Side-chain preferences of a minibinder against a cyanobacterial BrnT family toxin

The binding site on this BrnT family toxin from Cyanophyceae posed a mixed chemical problem. Aliphatic side chains on a helix and tyrosines on strands lay among charged residues and exposed loop backbone, so a binder had to cover nonpolar surface while accommodating polar groups otherwise served by water. All structures and effects on binding described here were computed, not measured.

Target sequence: MATVLLDGILRGLLALKLMEFEWDIEKDKINQKKHQISFEEAAEIFRYPTYEVTDDRVDYGETRYIAIGNNNQMITITVVYTEREGKIRLISARRANKQEVKLYYDYCT

Starting 64-residue binder: QLKKEGKELFKKYFPEKAKKMSFAKLMMFAVFYEINGGDFKQAVEDYADAQNDEELKELLKELQ

Here is the predicted structure of the unmutated complex.
């Protein structure tokens, strides 16, 4: 029992480490103060199914993605990220609004 | 490295599927490829199960 549970936890931790995330530490602090979500917590959503779109409403000079997913506590989070030099750069994260939660569960169930 | 190899193989075998995948989803496949020590078939199965990707499960059957 304990060995099986620990094995699953270690695989989850390895998967997170192998997902090459990066972020600006000061933006992470601002995001935590503003939204009560750390970028480390936001990264959890990528372990599970996500609803994602390319954000092309504005020319950002880079491709931005909007990902909606659940963290380990089943809280639905909307994450904005970009690809930079082969890594996932987290830009912002906040709790999903009602419409985004509906989109997530309609798409991922 | 295994992640780069995994992404390239995925794009080779499933080019139309790969075009529709976000950067993060393709990276997650590459993670499964690395965890499985370069076993492409097992990585596809594990990724599809973790992500509930029924389309990819069907595509894998077509390669067999």
């Amino acid at each position: 029992m304990a060995t099986v549970l620990l094995d699953g936890i270690l695989r989850g931790l390895l998967a997170l480490k192998l997902m090459e995330f990066e972020w600006d530490i000061e933006k992470d602090k601002i995001n935590q103060k503003k939204h009560q979500i750390s970028f480390e917590e936001a990264a959890e959503i990528f372990r599970y199914p996500t609803y994602e779109v390319t954000d092309d409403r504005v020319d950002y000079g880079e491709t931005r993605y909007i990902a909606i997913g659940n963290n380990n506590q089943m809280i639905t989070i909307t994450v904005v990220y970009t690809e930079r030099e082969g890594k996932i750069r987290l830009i912002s994260a906040r709790r999903a609004n009602k419409q985004e939660v509906k989109l997530y569960y309609d798409y991922c169930t | 490295q295994l992640k780069k190899e995994g992404k390239e193989l995925f794009k080779k075998y499933f080019p139309e599927k790969a075009k529709k995948m976000s950067f993060a989803k393709l990276m997650m496949f590459a993670v499964f490829y690395e965890i499985n020590g370069g076993d492409f078939k097992q990585a596809v199965e594990d990724y599809a199960d973790a992500q509930n990707d029924e389309e990819l499960k069907e595509l894998l059957k077509e390669l067999q």

In the starting model, the binder's third helix lay across the site, from Phe23 near the target's strands to Ile35 against its helix. Each variant was made from and compared with the baseline, the best design up to that point.

K19E with F23K was predicted to weaken binding. Binder position 19 made no persistent contact in either form. Binder Phe23 had rested against target Tyr65, Glu83, Gly86, Lys87 and Ile88, whereas lysine reached only Tyr65 and Glu83. Loss of the broad ring was the likelier cause, although the mutations were not separated.

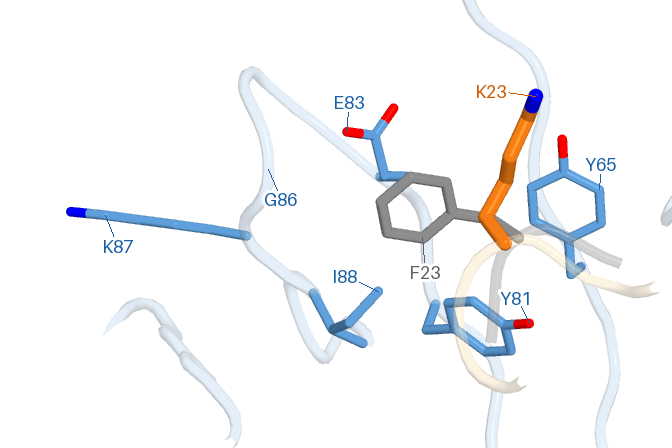
F23K beside target Tyr65, Glu83 and Ile88, with the old side chain gray, the new one orange and target residues blue. Throughout, dashed lines are the polar contacts of just the one model drawn; the description keeps to bonds found in a majority of the models.

Combining K3Q and F23H greatly weakened predicted binding, and the complex could not be modelled reliably. Binder Lys3 had formed a salt bridge with target Glu20 and a hydrogen bond to the Leu18 backbone. Removing that charge, shrinking the nonpolar surface at binder position 23, or both could have been responsible.

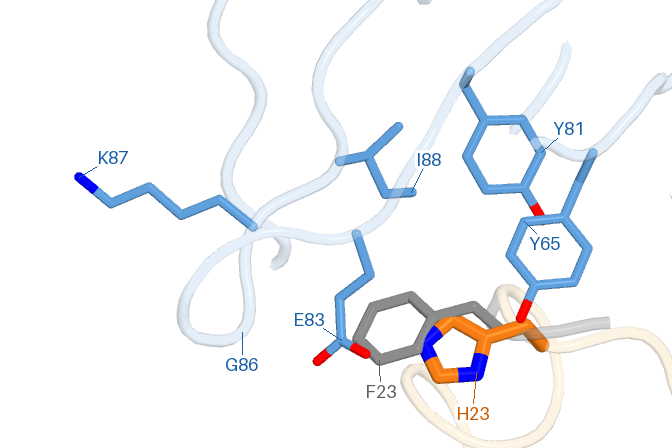
F23H with target Tyr65, Tyr81, Glu83 and Ile88.

K25N was predicted to weaken binding. The binder's asparagine kept the hydrogen bond to the target's Thr50 backbone, added bonds to the Thr50 side chain and Tyr48 backbone, and touched Pro49 instead of Glu52. However, binder Ser22 lost its hydrogen bonds to target Glu52 and Tyr81, suggesting that the shorter side chain gained partners at a neighbour's expense.

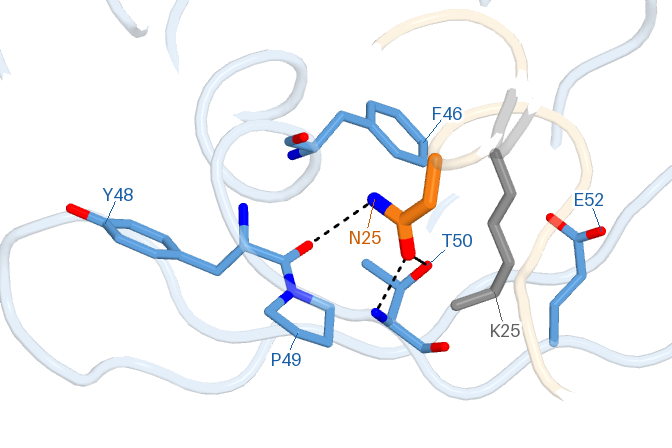
K25N with target Tyr48, Pro49, Thr50 and Glu52.

Weaker binding was also predicted for I35Q. Binder Ile35 had covered Leu14, Ala15 and Leu18 on the target helix, but glutamine met only Leu18. A polar amide was probably a poor match for this aliphatic patch.

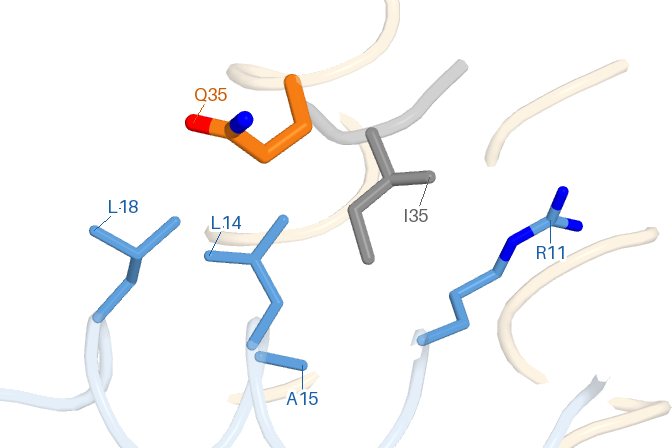
I35Q with target Leu14, Ala15 and Leu18.

I35M left predicted binding essentially unchanged and was not retained. Methionine covered the same target patch as isoleucine and also reached Arg11. Together with the glutamine result, this suggested that nonpolar character mattered more here than branching.

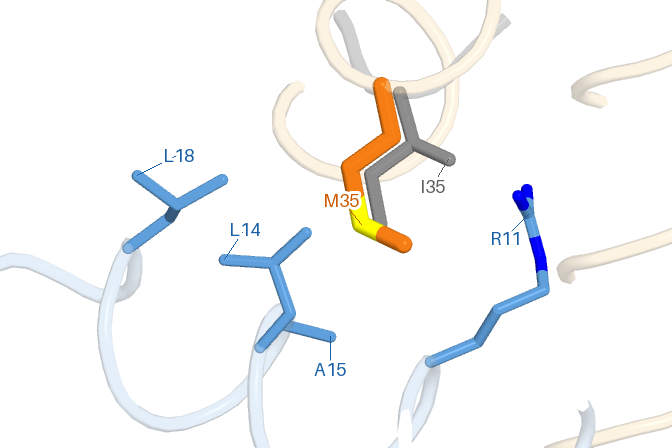
I35M with target Arg11, Leu14, Ala15 and Leu18.

V31A was predicted to strengthen binding and became the baseline. Binder Val31 had touched target Ala15, Leu18 and Met19, while alanine touched only Ala15. Nearby, binder Met28 gained contact with target Leu16, and binder Met27 lost target Met19. The contacts alone did not explain the gain. Alanine may have let the helices settle together more easily, or helped through its greater tendency to form helix.

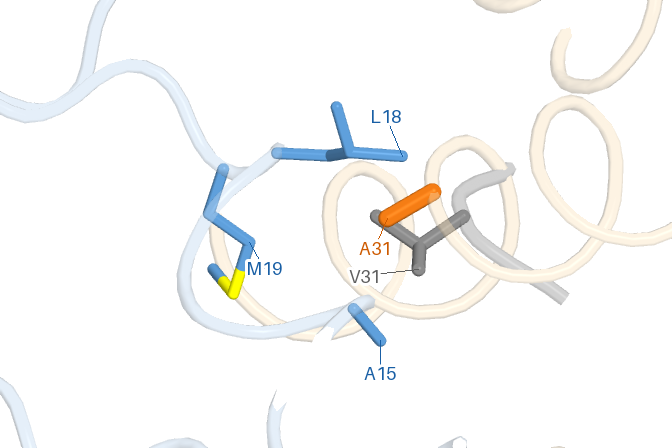
V31A with target Ala15, Leu18 and Met19.

The pair Q42F and N52E weakened predicted binding. At binder position 42, phenylalanine turned a glancing contact with target Arg11 into a firmer one, but binder Phe32 lost its own contact with that arginine. At binder position 52, glutamate lay against target Pro49, where asparagine had only grazed Pro49 and Cys108. The loss could not be assigned to either mutation.

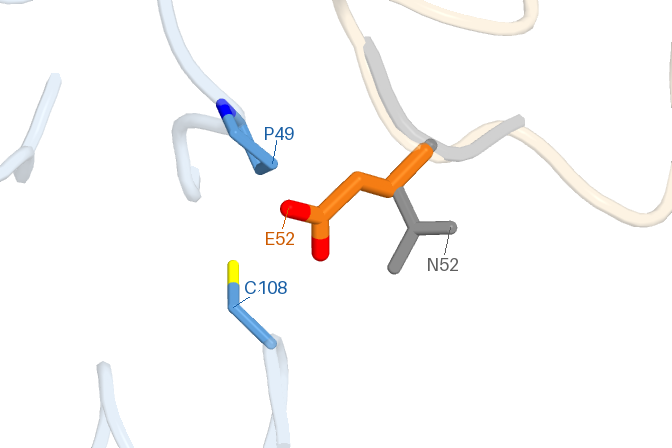
N52E with target Pro49 and Cys108.

For F32S with D46N, the prediction was weaker binding. Serine gave up the contacts of binder Phe32 with target Arg11 and Ala15, and neutral asparagine could not maintain the salt bridge from binder Asp46 to target Arg11. Both mutations thus loosened the hold on the same arginine, and either may have contributed.

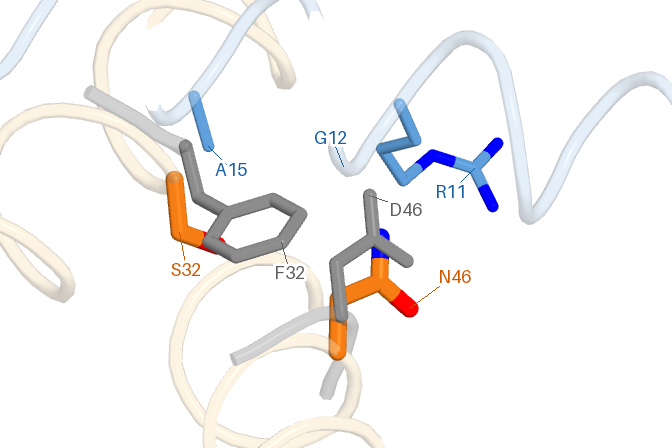
F32S and D46N with target Arg11, Gly12 and Ala15.

F23H alone was predicted to weaken binding greatly. Histidine formed hydrogen bonds to target Tyr65 and Glu83 but lost the phenyl ring's contacts with Gly86 and Ile88. Hydrogen bonds from binder Ser22 to target Tyr81 and from binder Lys25 to target Thr50 also disappeared. New polar bonds apparently could not replace the fit of a larger, nonpolar ring.

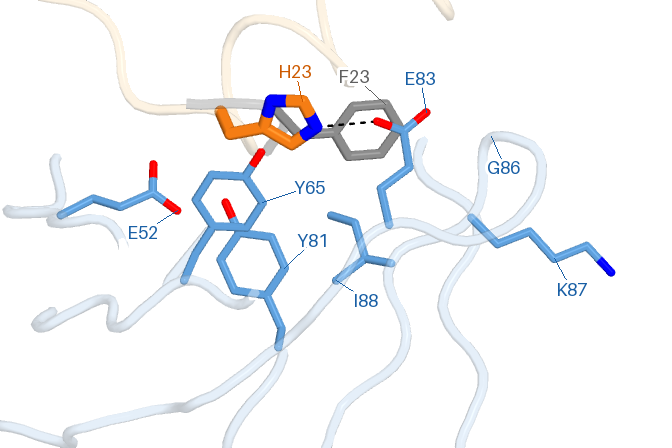
F23H with target Tyr65, Glu83, Gly86 and Ile88.

Much weaker binding was predicted for K3F with A24W, which yielded no dependable bound structure. Binder Ala24 had fitted against target Phe46 and Tyr81, where tryptophan probably lacked room. Phenylalanine also could not supply the salt bridge from binder Lys3 to target Glu20, so crowding was not the only possible cause.

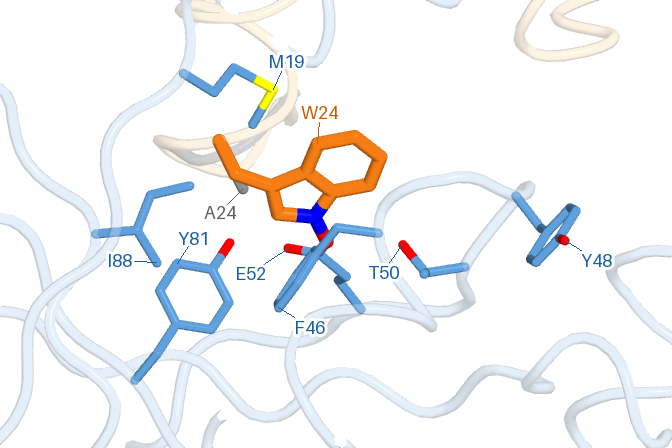
A24W with target Phe46, Glu52, Tyr81 and Ile88.

S22Y had little effect on predicted binding, and the baseline kept serine. Binder Ser22 had hydrogen-bonded to the side chains of target Glu52 and Tyr81. Tyrosine instead bonded to the Glu52 backbone and spread over Glu52, Val53 and Tyr65, apparently an even exchange.

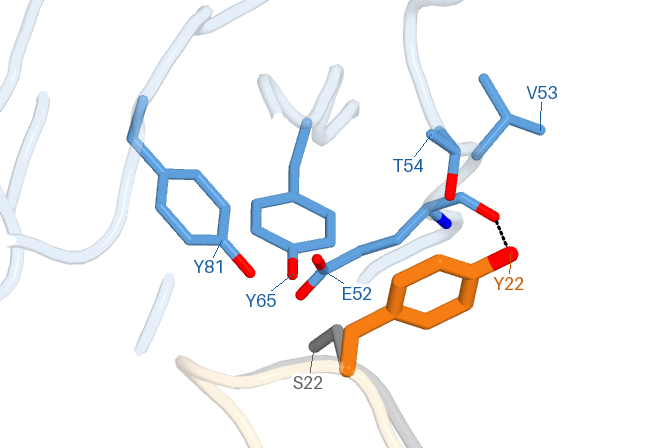
S22Y with target Glu52, Val53, Tyr65 and Tyr81.

M28F was likewise predicted to be neutral and was not kept. Like binder Met28, phenylalanine touched target Ala15 and Met19, but it traded Leu16 for Arg47. The position seemed to accept an aromatic ring without profiting from it.

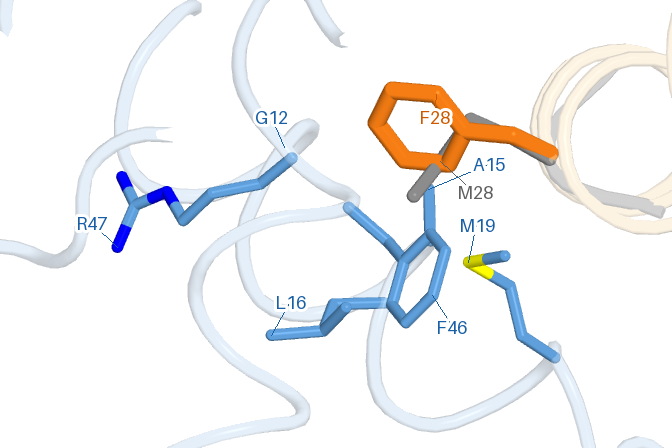
M28F with target Ala15, Leu16, Met19 and Arg47.

N36Y was predicted to weaken binding. Tyrosine preserved the hydrogen bond from binder position 36 to target Arg11 and also lay against that side chain, while binder Phe32 lost contact with it. As in the variant containing Q42F, an added ring may have competed with an existing one for the arginine.

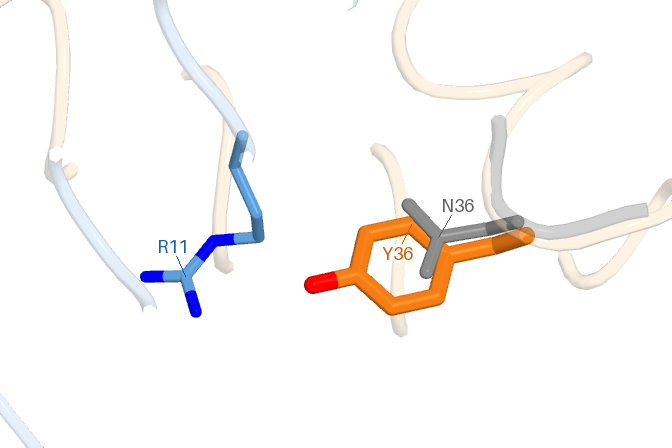
N36Y with target Arg11.

M28E sharply weakened predicted binding, leaving the binder's placement uncertain. Binder Met28 had sat among target Ala15, Leu16 and Met19. A carboxylate there would probably have had to shed water without finding compensating partners.

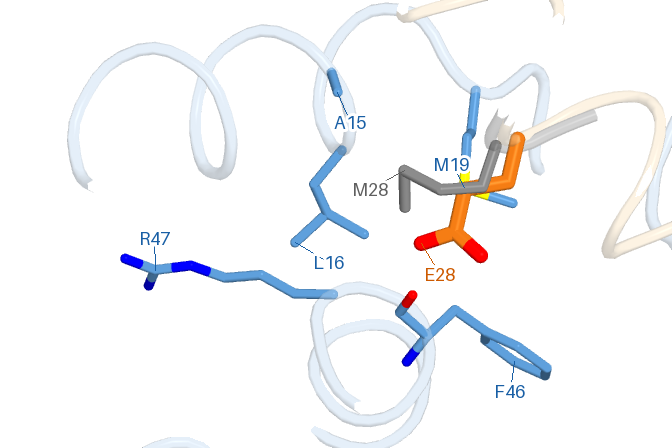
M28E laid onto the baseline pose, with target Ala15, Leu16 and Met19.

Together, M28K and F32Y were predicted to strengthen binding greatly, and both entered the baseline. Binder Lys28 kept contact with target Met19 and added hydrogen bonds to the backbone of Phe46 and Tyr48. Lysine plausibly suited this spot because its hydrocarbon stem could cover nonpolar surface while its amine reached backbone carbonyls. Binder Tyr32 retained target Ala15 but not Arg11. Binder Gln51 gave up its bonds to the target backbone from Phe46 to Tyr48 and settled against Pro49. Neither mutation was tested alone, so their shares of the gain remained unknown.

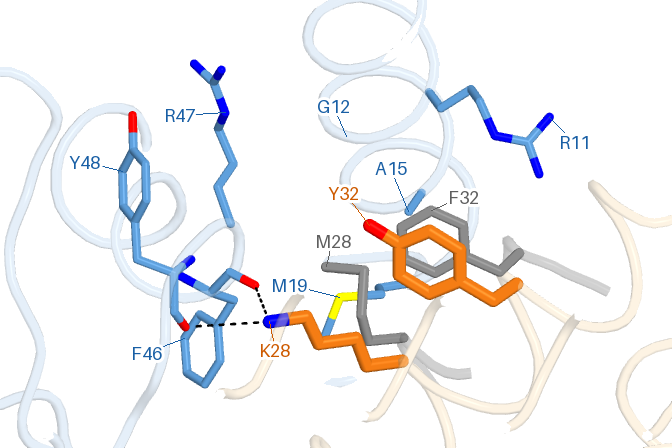
M28K and F32Y with target Ala15, Met19, Phe46 and Tyr48.

The charge reversal K28E was predicted to weaken binding severely, and no trustworthy pose emerged. Glutamate could not donate the hydrogen bonds that binder Lys28 had made to target Phe46 and Tyr48, and their carbonyl oxygens would probably have repelled it. This agreed with the M28E result.

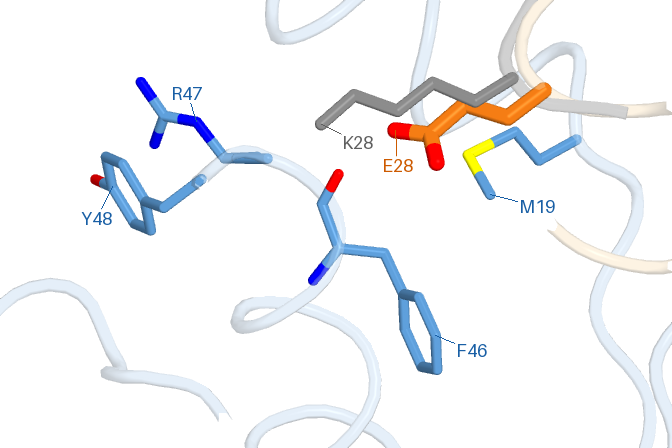
K28E laid onto the baseline pose, with target Met19, Phe46 and Tyr48.

F23M with K28I also gave far weaker predicted binding. Binder Met23 touched only target Glu83, abandoning the rest of the surface that phenylalanine had covered. Binder Ile28 kept target Met19 but had no amine to offer the backbone of Phe46 and Tyr48. Either loss could have mattered.

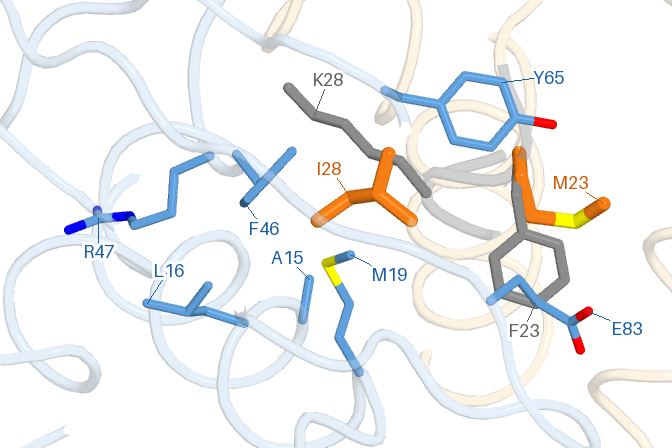
F23M and K28I with target Met19, Phe46, Tyr65 and Glu83.

K41E with N52D was predicted to weaken binding. Binder position 41 had no lasting target contact before or after. Binder Asn52 had by now settled against target Pro49 and bonded to the Cys108 backbone, whereas aspartate merely brushed Pro49. Binder Lys28 and Gln51 also lost bonds to the target backbone at Tyr48 and Thr50, respectively. Removal of the amide donor was a plausible cause, although the added negative charge from both mutations could have contributed.

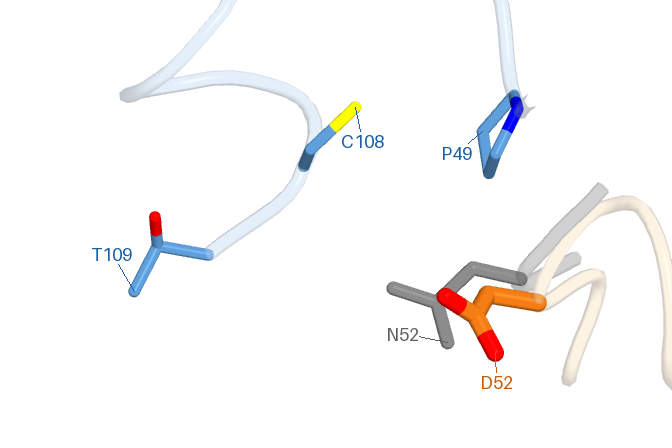
N52D with target Pro49, Cys108 and Thr109.

A24S weakened predicted binding. Serine kept the alanine's contacts with target Phe46 and Tyr81 and added hydrogen bonds to Glu52 and Tyr81, but binder Gln51 lost its hold on target Pro49 and Thr50. The new bonds may not have repaid the cost of burying a hydroxyl and disturbing contacts elsewhere.

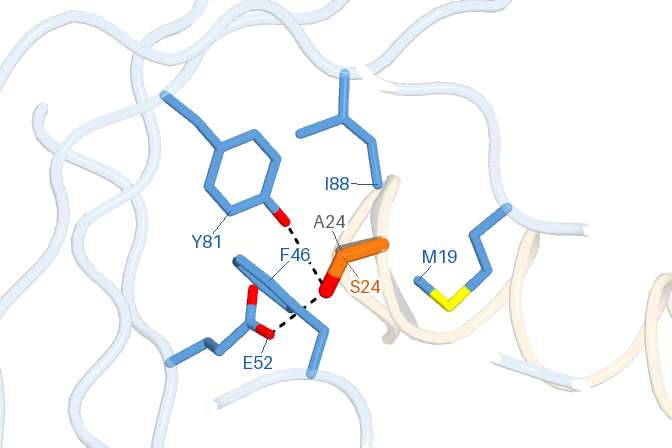
A24S with target Phe46, Glu52 and Tyr81.

The best design overall carried V31A, M28K and F32Y. It was predicted to bind far more strongly than the starting binder, with a confidently modelled interface.

Final binder: QLKKEGKELFKKYFPEKAKKMSFAKLMKFAAYYEINGGDFKQAVEDYADAQNDEELKELLKELQ

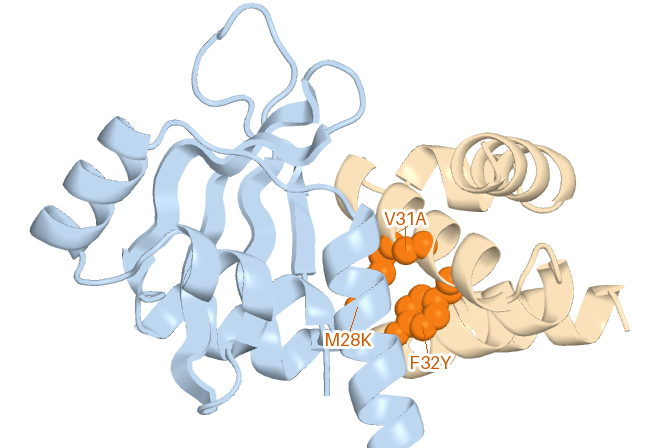
The final complex, with the target pale blue, the binder pale orange and the side chains changed by V31A, M28K and F32Y as orange spheres.

Overall, the predictions favored an interface carried by the binder's third helix. Near the strands, they favored phenylalanine at binder position 23, spanning target Tyr65 to Ile88, and a small, nonpolar alanine at 24 against target Phe46 and Tyr81. Along the target helix, they favored alanine over valine at binder position 31 and isoleucine or methionine at 35. Between these regions, the preferred choice was binder Lys28 bonding to the target backbone, in combination with binder Tyr32. Polar contacts around the edge came from binder Lys3 to target Glu20, binder Asn36 and Asp46 to target Arg11, binder Lys25 and Gln51 to target Thr50, and binder Asn52 to target Cys108. On the binder, the predictions disfavored glutamate at 28, polar replacements at 23, 24 and 35, asparagine at 25, and additional rings crowding target Arg11. Extra hydrogen bonds were no guarantee of stronger predicted binding when they displaced existing contacts.